Biochemist: The target is a DUF4911 domain-containing protein from Nitrospinota: MTTAPTETVQLRYEVETKDIAYIVSIFECYENFAIVRTIDRSRGWIELITAPHFVEETITMMKALASEISLRRIEDSES

The starting binder is a nanobody, numbered sequentially along its chain: QVQLQQSGGGLVQAGGSLRLSCAASGRTLRYMPIGWFRQAPGKEREFVGGIIAFLGSITYADSVRGRFTISRDDAKATVYLQMNSLKPEDTAVYYCATSRRPSLSPNEEDYAIWGQGTQVTVSS

Predicted complex (target, then binder):
């Protein structure tokens, strides 16, 4: 029987394409609290798919990462 | 895969100091929550302290606060446990481990990858 959350939150970021694999590797160190999906590789658009409970932790990680690489958060309505 | 390689340790007289090292292979140490645990003979494994570098957060168990210090060298991907004012009751096998989440926990079940362990013996 599964108790996984039924809802998710998507946090979207623009990053440099060369850094996508790095970001993926960081989140793979953790047990499934957030998943990195590439929206548009040529524009460096990615999304982090997480549960509502983990949103603050995910944002905090991305803010810390912003001190190392170029990234910015983008609006939710974009696709 | 992340691997943790420990070094340091050994025999020291009470009141002495030792520094333990925990090196992460090929990984971004800043984003790896590192916890230190120890296990004395016949005892359960207990949390000693830990670091989450990207949060600027360092935590110590009450029994070692003020005597042990955790630091890091990101260029070497290594976390250190500096142990000062050592007591015979600090004798144990010390382990470093990475957390399953971007947080620290005193519960060993919340840690995914463990170092091999380092013996510390403090003689009276």
């Amino acid at each position: 029987m599964t108790t996984a959350p039924t809802e998710t939150v998507q946090l979207r970021y623009e990053v440099e394409t060369k850094d996508i694999a790095y970001i993926v590797s960081i989140f793979e160190c953790y047990e499934n609290f957030a998943i990195v999906r590439t929206i548009d590789r040529s524009r460096g658009w990615i999304e982090l798919i997480t549960a509502p409970h983990f949103v603050e932790e995910t944002i905090t990680m991305m803010k810390a990462l912003a001190s190392e690489i170029s990234l910015r958060r983008i609006e939710d309505s974009e696709s | 895969q992340v691997q943790l390689q420990q070094s340091g340790g050994g025999l020291v007289q009470a009141g002495g100091s030792l520094r333990l090292s925990c090196a992460a292979s090929g990984r971004t140490l800043r984003y790896m929550p590192i916890g230190w645990f120890r296990q004395a003979p016949g005892k359960e494994r207990e949390f000693v302290g830990g670091i989450i570098a990207f949060l600027g957060s360092i935590t110590y168990a009450d029994s070692v606060r003020g005597r042990f210090t955790i630091s890091r060298d990101d260029a070497k991907a290594t976390v250190y446990l500096q142990m000062n004012s050592l007591k015979p009751e600090d004798t144990a096998v010390y382990y470093c481990a990475t957390s399953r989440r971007p947080s620290l926990s005193p519960n060993e079940e919340d840690y995914a990858i463990w170092g091999q362990g380092t013996q510390v013996t403090v003689s009276s």

Structural biologist: Every structure and binding outcome here is a computational prediction, and none comes from an assay.

Biochemist: The first variant makes R27→Y in CDR1, plus R101→F and P102→I in CDR3. R27 has no steady contact, R101 lies against target F54, and P102 against target Y30, F33, E57 and M61. Is complex formation favoured or disfavoured?

Structural biologist: Strongly favoured, in the prediction, so this becomes the template for further changes. Y27 packs against target Y22, S25, I26 and C29, and hydrogen-bonds to the S25 backbone. F101 meets target E31, while I102 touches target Y30, F33, F54 and E57. Binder Y31 also gains target M61, and binder M32 gains C29 and Y30, though binder F54 loses A64. More buried nonpolar surface probably helps, but no single change can take the credit.

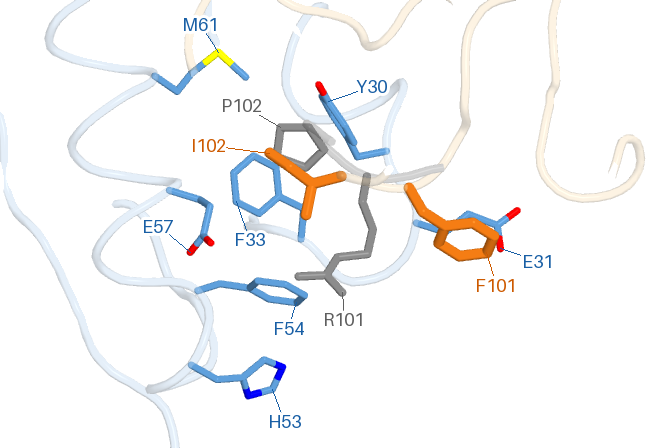
P102→I and R101→F near target Y30, E31, F33 and F54, with old side chains gray, new ones orange and target residues blue. In every panel, a dashed line is a polar contact in that particular model; a bond that most other predictions lack is treated as absent in the text.

Biochemist: Next come Y27→W, Y31→E and I102→P. Besides the contacts just described, Y31 touches target I26, A64, L65 and E68, and hydrogen-bonds with Y30, A64 and E68. Is this likely to hurt the interaction?

Structural biologist: Yes, it likely hurts badly, and no reliable pose emerges. Putting a carboxylate among nonpolar residues and near target E68 is one plausible cause.

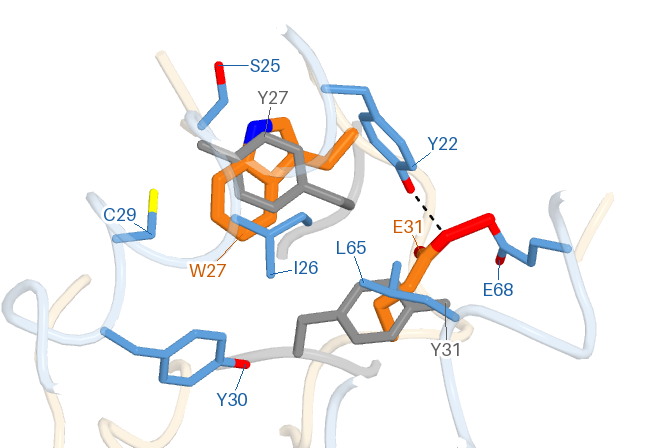
Y31→E and Y27→W near target Y22, I26, L65 and E68.

Biochemist: Take Y31→K, P33→F and I102→T, where P33 rests on target Y30. Does this variant bind less well than the template?

Structural biologist: Yes, far less well by prediction, with no convincing placement. Lysine and threonine bring polarity to largely nonpolar sites, and phenylalanine may crowd target Y30, but their effects can't be separated.

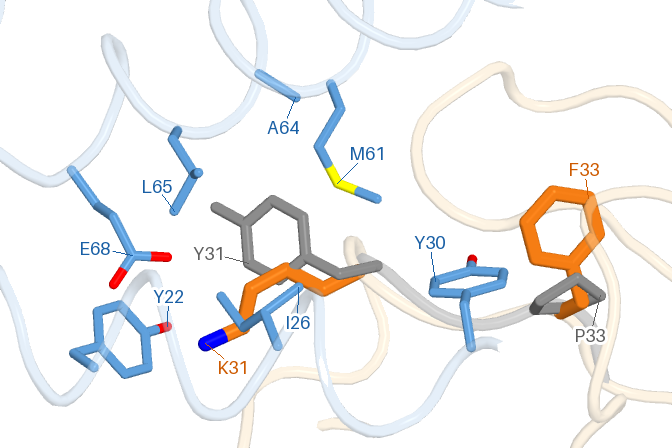
Y31→K and P33→F, laid onto the template's pose, near target I26, Y30 and E68.

Biochemist: If we make Y27→F, removing the hydroxyl from the ring that hydrogen-bonds to target S25, do we lose affinity?

Structural biologist: No, we gain predicted affinity, and this becomes the template. The hydrogen bond goes, but F27 still covers target Y22, S25, I26 and C29. Perhaps that bond never repaid the cost of taking the hydroxyl out of water.

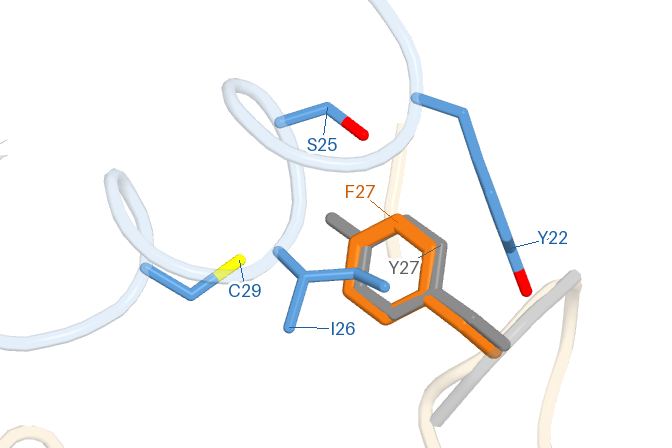
Y27→F near target Y22, S25, I26 and C29.

Biochemist: Consider Y31→L, M32→S and E108→S. Y31 reaches from target I26 to E68, M32 sits on target C29 and Y30, and E108 in CDR3 has no steady contact. Do these make a better binder?

Structural biologist: No, a much worse one, as modelled. L31 keeps target I26, M61, L65 and the backbone bond to Y30, but loses A64 and E68. S32 only grazes Y30, S108 remains uninvolved, and binder F27 loses target Y22, S25 and I26. The smaller side chains may loosen CDR1 as a whole.

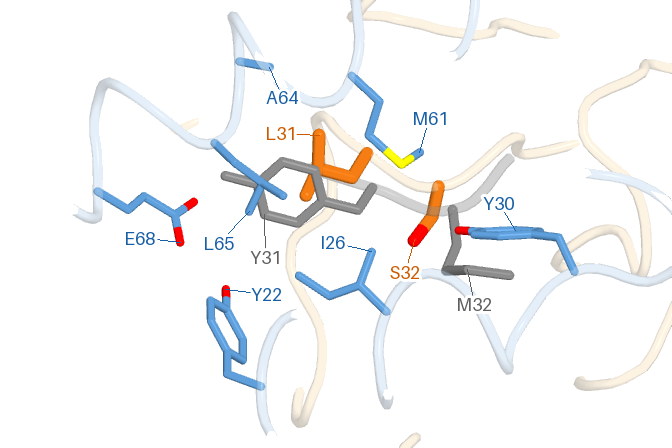
Y31→L and M32→S near target I26, Y30, L65 and E68.

Biochemist: F27→I replaces the ring lying across target Y22, S25, I26 and C29. Is complex formation favoured or disfavoured?

Structural biologist: Disfavoured, the prediction says. I27 reaches only target I26, and binder R30 loses its salt bridge to target E68. A short, branched side chain apparently can't cover this stretch of helix as a flat ring does.

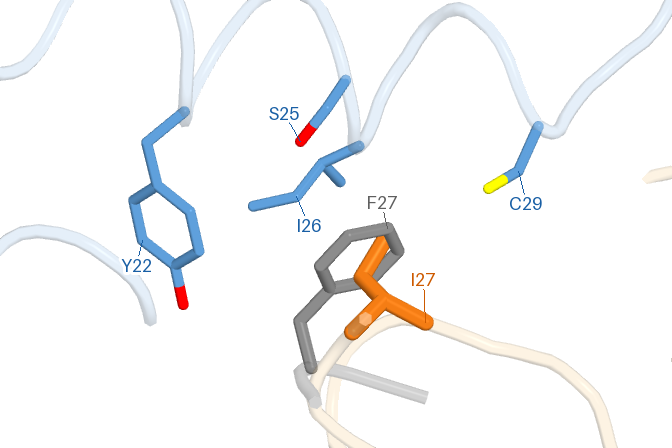
F27→I near target Y22, S25, I26 and C29.

Biochemist: In CDR2, binder F54 rests on target T60 and M61. Is F54→M likely to hurt?

Structural biologist: Yes, it probably hurts a great deal. M54 touches target M61 and A64 instead. Binder Y31 gains a hydrogen bond to target Y22 but loses A64, and binder F27 loses I26. A rigid ring may be needed to keep the neighbouring loop seated.

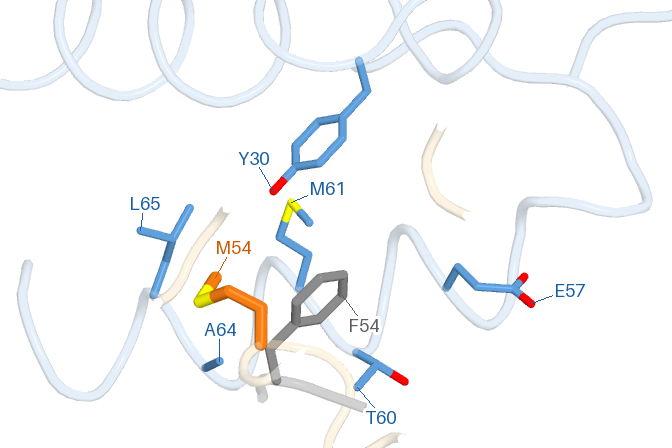
F54→M near target T60, M61 and A64.

Biochemist: M32→F changes the residue against target C29 and Y30. Does this variant bind less well than the template?

Structural biologist: Yes, it is predicted to bind far less well, and its pose is uncertain. The site may have too little room for a ring.

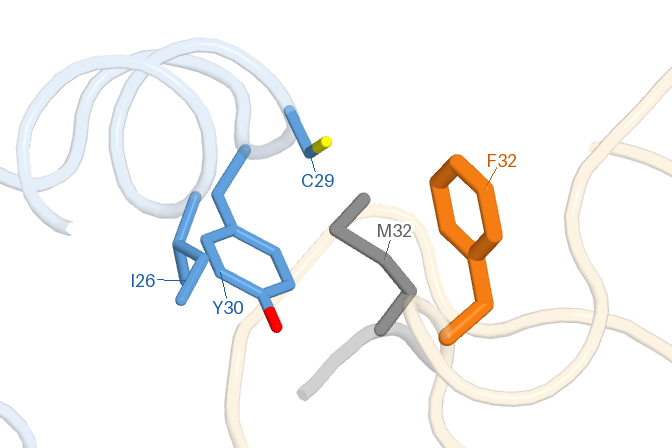
M32→F near target I26, C29 and Y30.

Biochemist: Now F54→I, L55→I and F101→Q. The old residues touch target T60 and M61, E57 and T60, and E31, respectively. Do we lose affinity?

Structural biologist: Yes, computed affinity falls sharply. I54 shifts to target M61 and A64, I55 keeps only T60, and Q101 just brushes Y30. CDR1 also loses packing against target S25, Y30 and E68. The missing ring at binder position 54 could contribute, though it isn't isolated here.

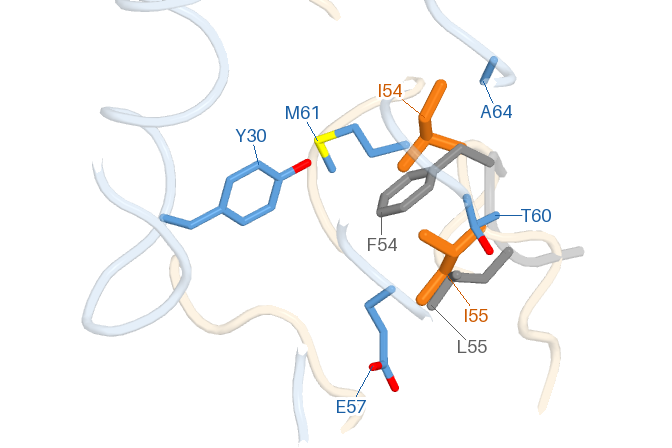
F54→I and L55→I near target E57, T60, M61 and A64.

Biochemist: Does F54→T alone, at that same site on target T60 and M61, make a better binder?

Structural biologist: No, a far worse one in the model. T54 touches target M61 and A64, while binder M32 comes away from target C29 and Y30. Again, removing this ring seems to disturb CDR1.

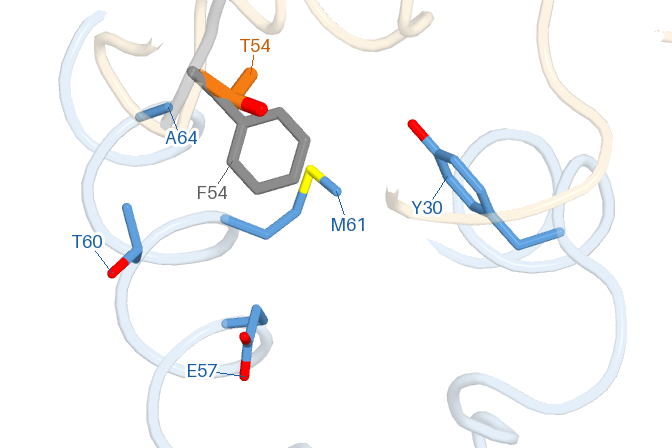
F54→T near target T60, M61 and A64.

Biochemist: I102 nestles among target Y30, F33, F54 and E57. Does I102→F favour or disfavour the complex?

Structural biologist: It is predicted to disfavour it strongly. F102 keeps target Y30, F33 and E57 but misses target F54, and binder F27 loses I26. This aromatic cluster seems to suit a compact side chain better than another ring.

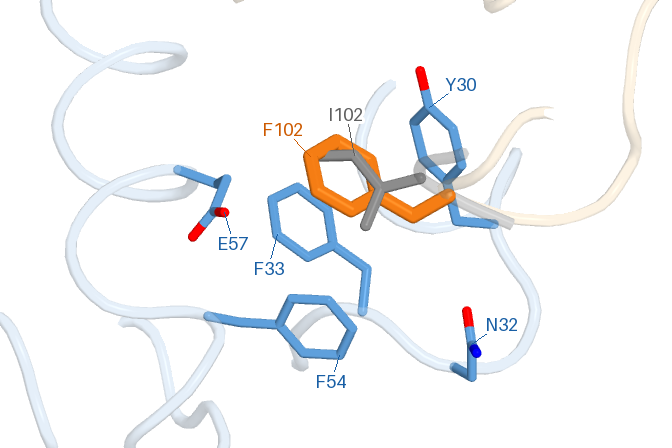
I102→F near target Y30, F33, F54 and E57.

Biochemist: Is F54→E, replacing the binder's ring on target T60 and M61, likely to hurt?

Structural biologist: Yes, likely very much, and the binder finds no dependable pose. Beyond losing the ring, it would put a negative charge against target M61 and near E57.

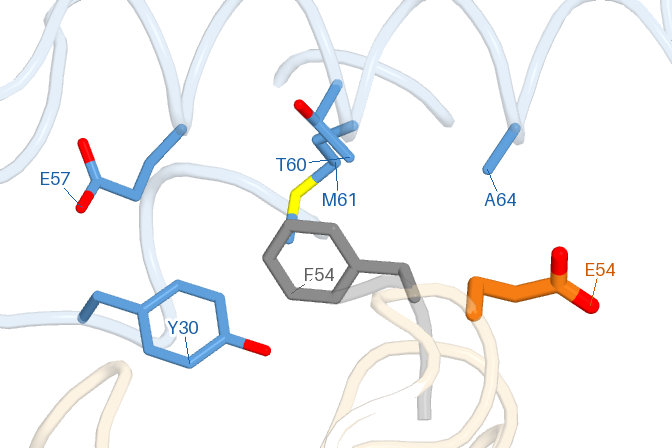
F54→E near target E57, T60 and M61.

Biochemist: Next are F27→L, L55→I and F101→W. F27 spans target Y22 to C29, L55 touches E57 and T60, and F101 touches E31. Does this bind less well than the template?

Structural biologist: Yes, much less well, as computed. L27 retains only target I26 and C29, I55 scarcely reaches its partners, and W101 stays on E31. Binder M32 loses target Y30 too. Thinner packing in both CDR1 and CDR2 is a plausible explanation.

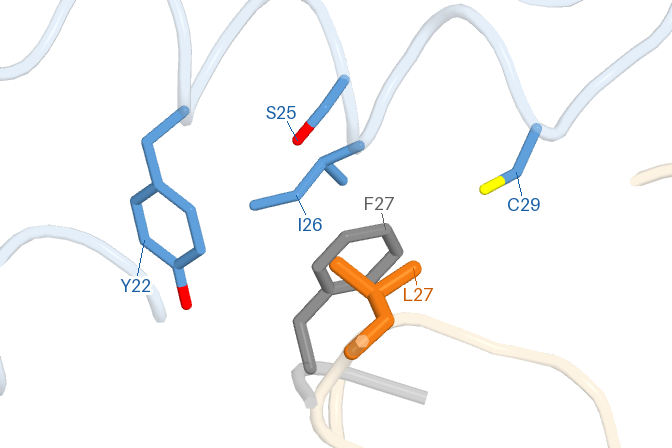
F27→L near target Y22, S25, I26 and C29.

Biochemist: R30 forms a salt bridge with target E68, L55 lies on E57 and T60, and F101 on E31. If we make R30→M, L55→V and F101→Y, do we lose affinity?

Structural biologist: Yes, expected affinity drops steeply. M30 has no steady partner, V55 hardly reaches target E57 and T60, and binder F27 loses S25, although Y101 keeps E31. The lost charge pair and the shorter side chain at 55 may both matter.

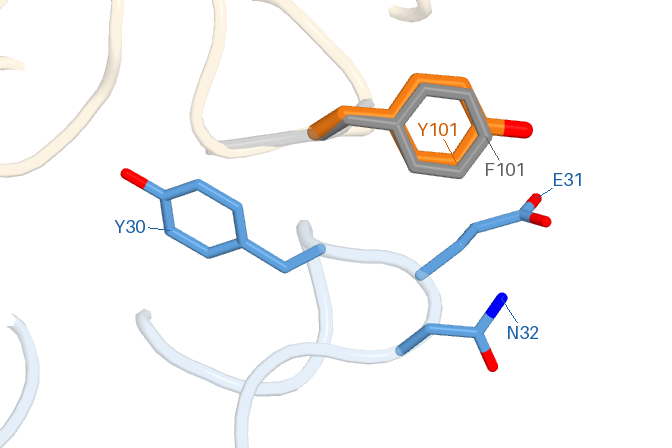
F101→Y near target Y30, E31 and N32.

Biochemist: Take F27→R, Y31→F and I102→A. These alter the ring across target Y22 to C29, the tyrosine bonded to target E68, and the residue in the target's aromatic cluster. Is it a better binder?

Structural biologist: No, a much worse one by prediction. R27 holds only target Y22, through packing and a backbone hydrogen bond. F31 packs as before but lacks the E68 hydrogen bond, and A102 touches only target Y30. Binder F54 picks up target F33, which apparently can't offset those losses.

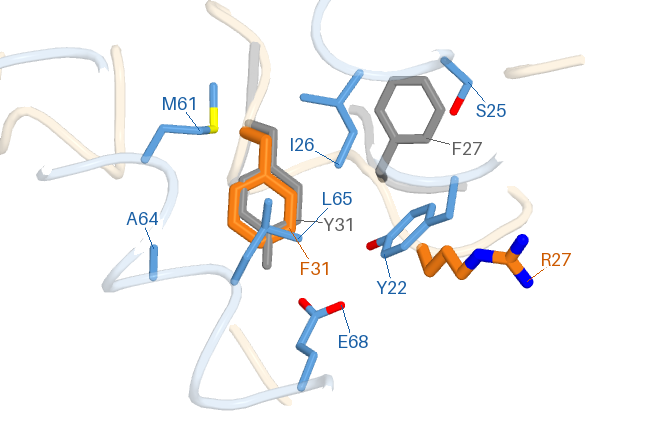
Y31→F and F27→R near target Y22, I26, L65 and E68.

Biochemist: Is complex formation favoured or disfavoured by M32→I, at the site against target C29 and Y30?

Structural biologist: Favoured, in the model, and this becomes the template. I32 touches the same residues, so the contacts don't explain the gain. A less flexible side chain may pay a smaller price for settling into place.

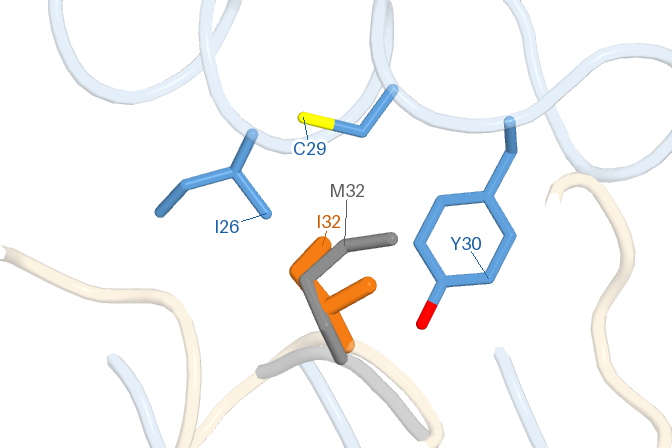
M32→I near target I26, C29 and Y30.

Biochemist: Is I102→G likely to hurt, given that I102 packs against target Y30, F33, F54 and E57?

Structural biologist: Yes, it likely hurts severely, and no trustworthy pose is found. Glycine would leave that cluster unfilled and could make CDR3 floppier.

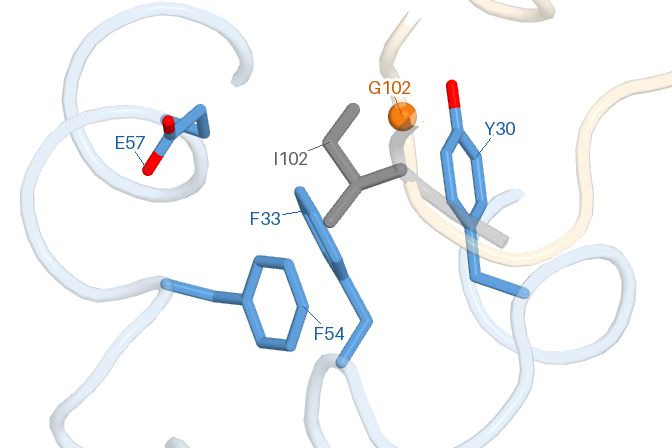
I102→G near target Y30, F33, F54 and E57.

Biochemist: Which design comes out best overall?

Structural biologist: The one carrying R27→F, M32→I, R101→F and P102→I. It has a confidently modelled interface and is predicted to bind far better than the start: QVQLQQSGGGLVQAGGSLRLSCAASGFTLRYIPIGWFRQAPGKEREFVGGIIAFLGSITYADSVRGRFTISRDDAKATVYLQMNSLKPEDTAVYYCATSRFISLSPNEEDYAIWGQGTQVTVSS

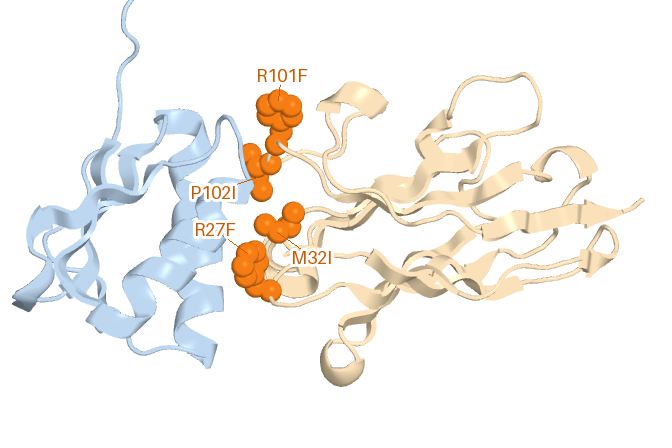
The whole final complex, with the target pale blue, the binder pale orange and the side chains that differ from the start as orange spheres.

Biochemist: So what does this target want from a binder?

Structural biologist: The predictions favour nonpolar side chains matched in shape to each site. Phenylalanine suits binder position 27, across target Y22, S25, I26 and C29, and position 54, on target T60 and M61. Isoleucine suits position 32, against target C29 and Y30, and position 102, among target Y30, F33, F54 and E57.

Binder Y31 bridges target I26 and the helix from M61 to E68, with P33 and L55 packing nearby and F101 against target E31 and N32. The evidence for these comes only from combined changes. Binder R30 and R100 pair with target E68 and E31, respectively, though neither is tested alone.

The predictions argue against giving up the ring at binder position 27 or 54, putting phenylalanine at 32 or 102, and emptying 102. Variants with a charge at 31 or 54 also fare poorly.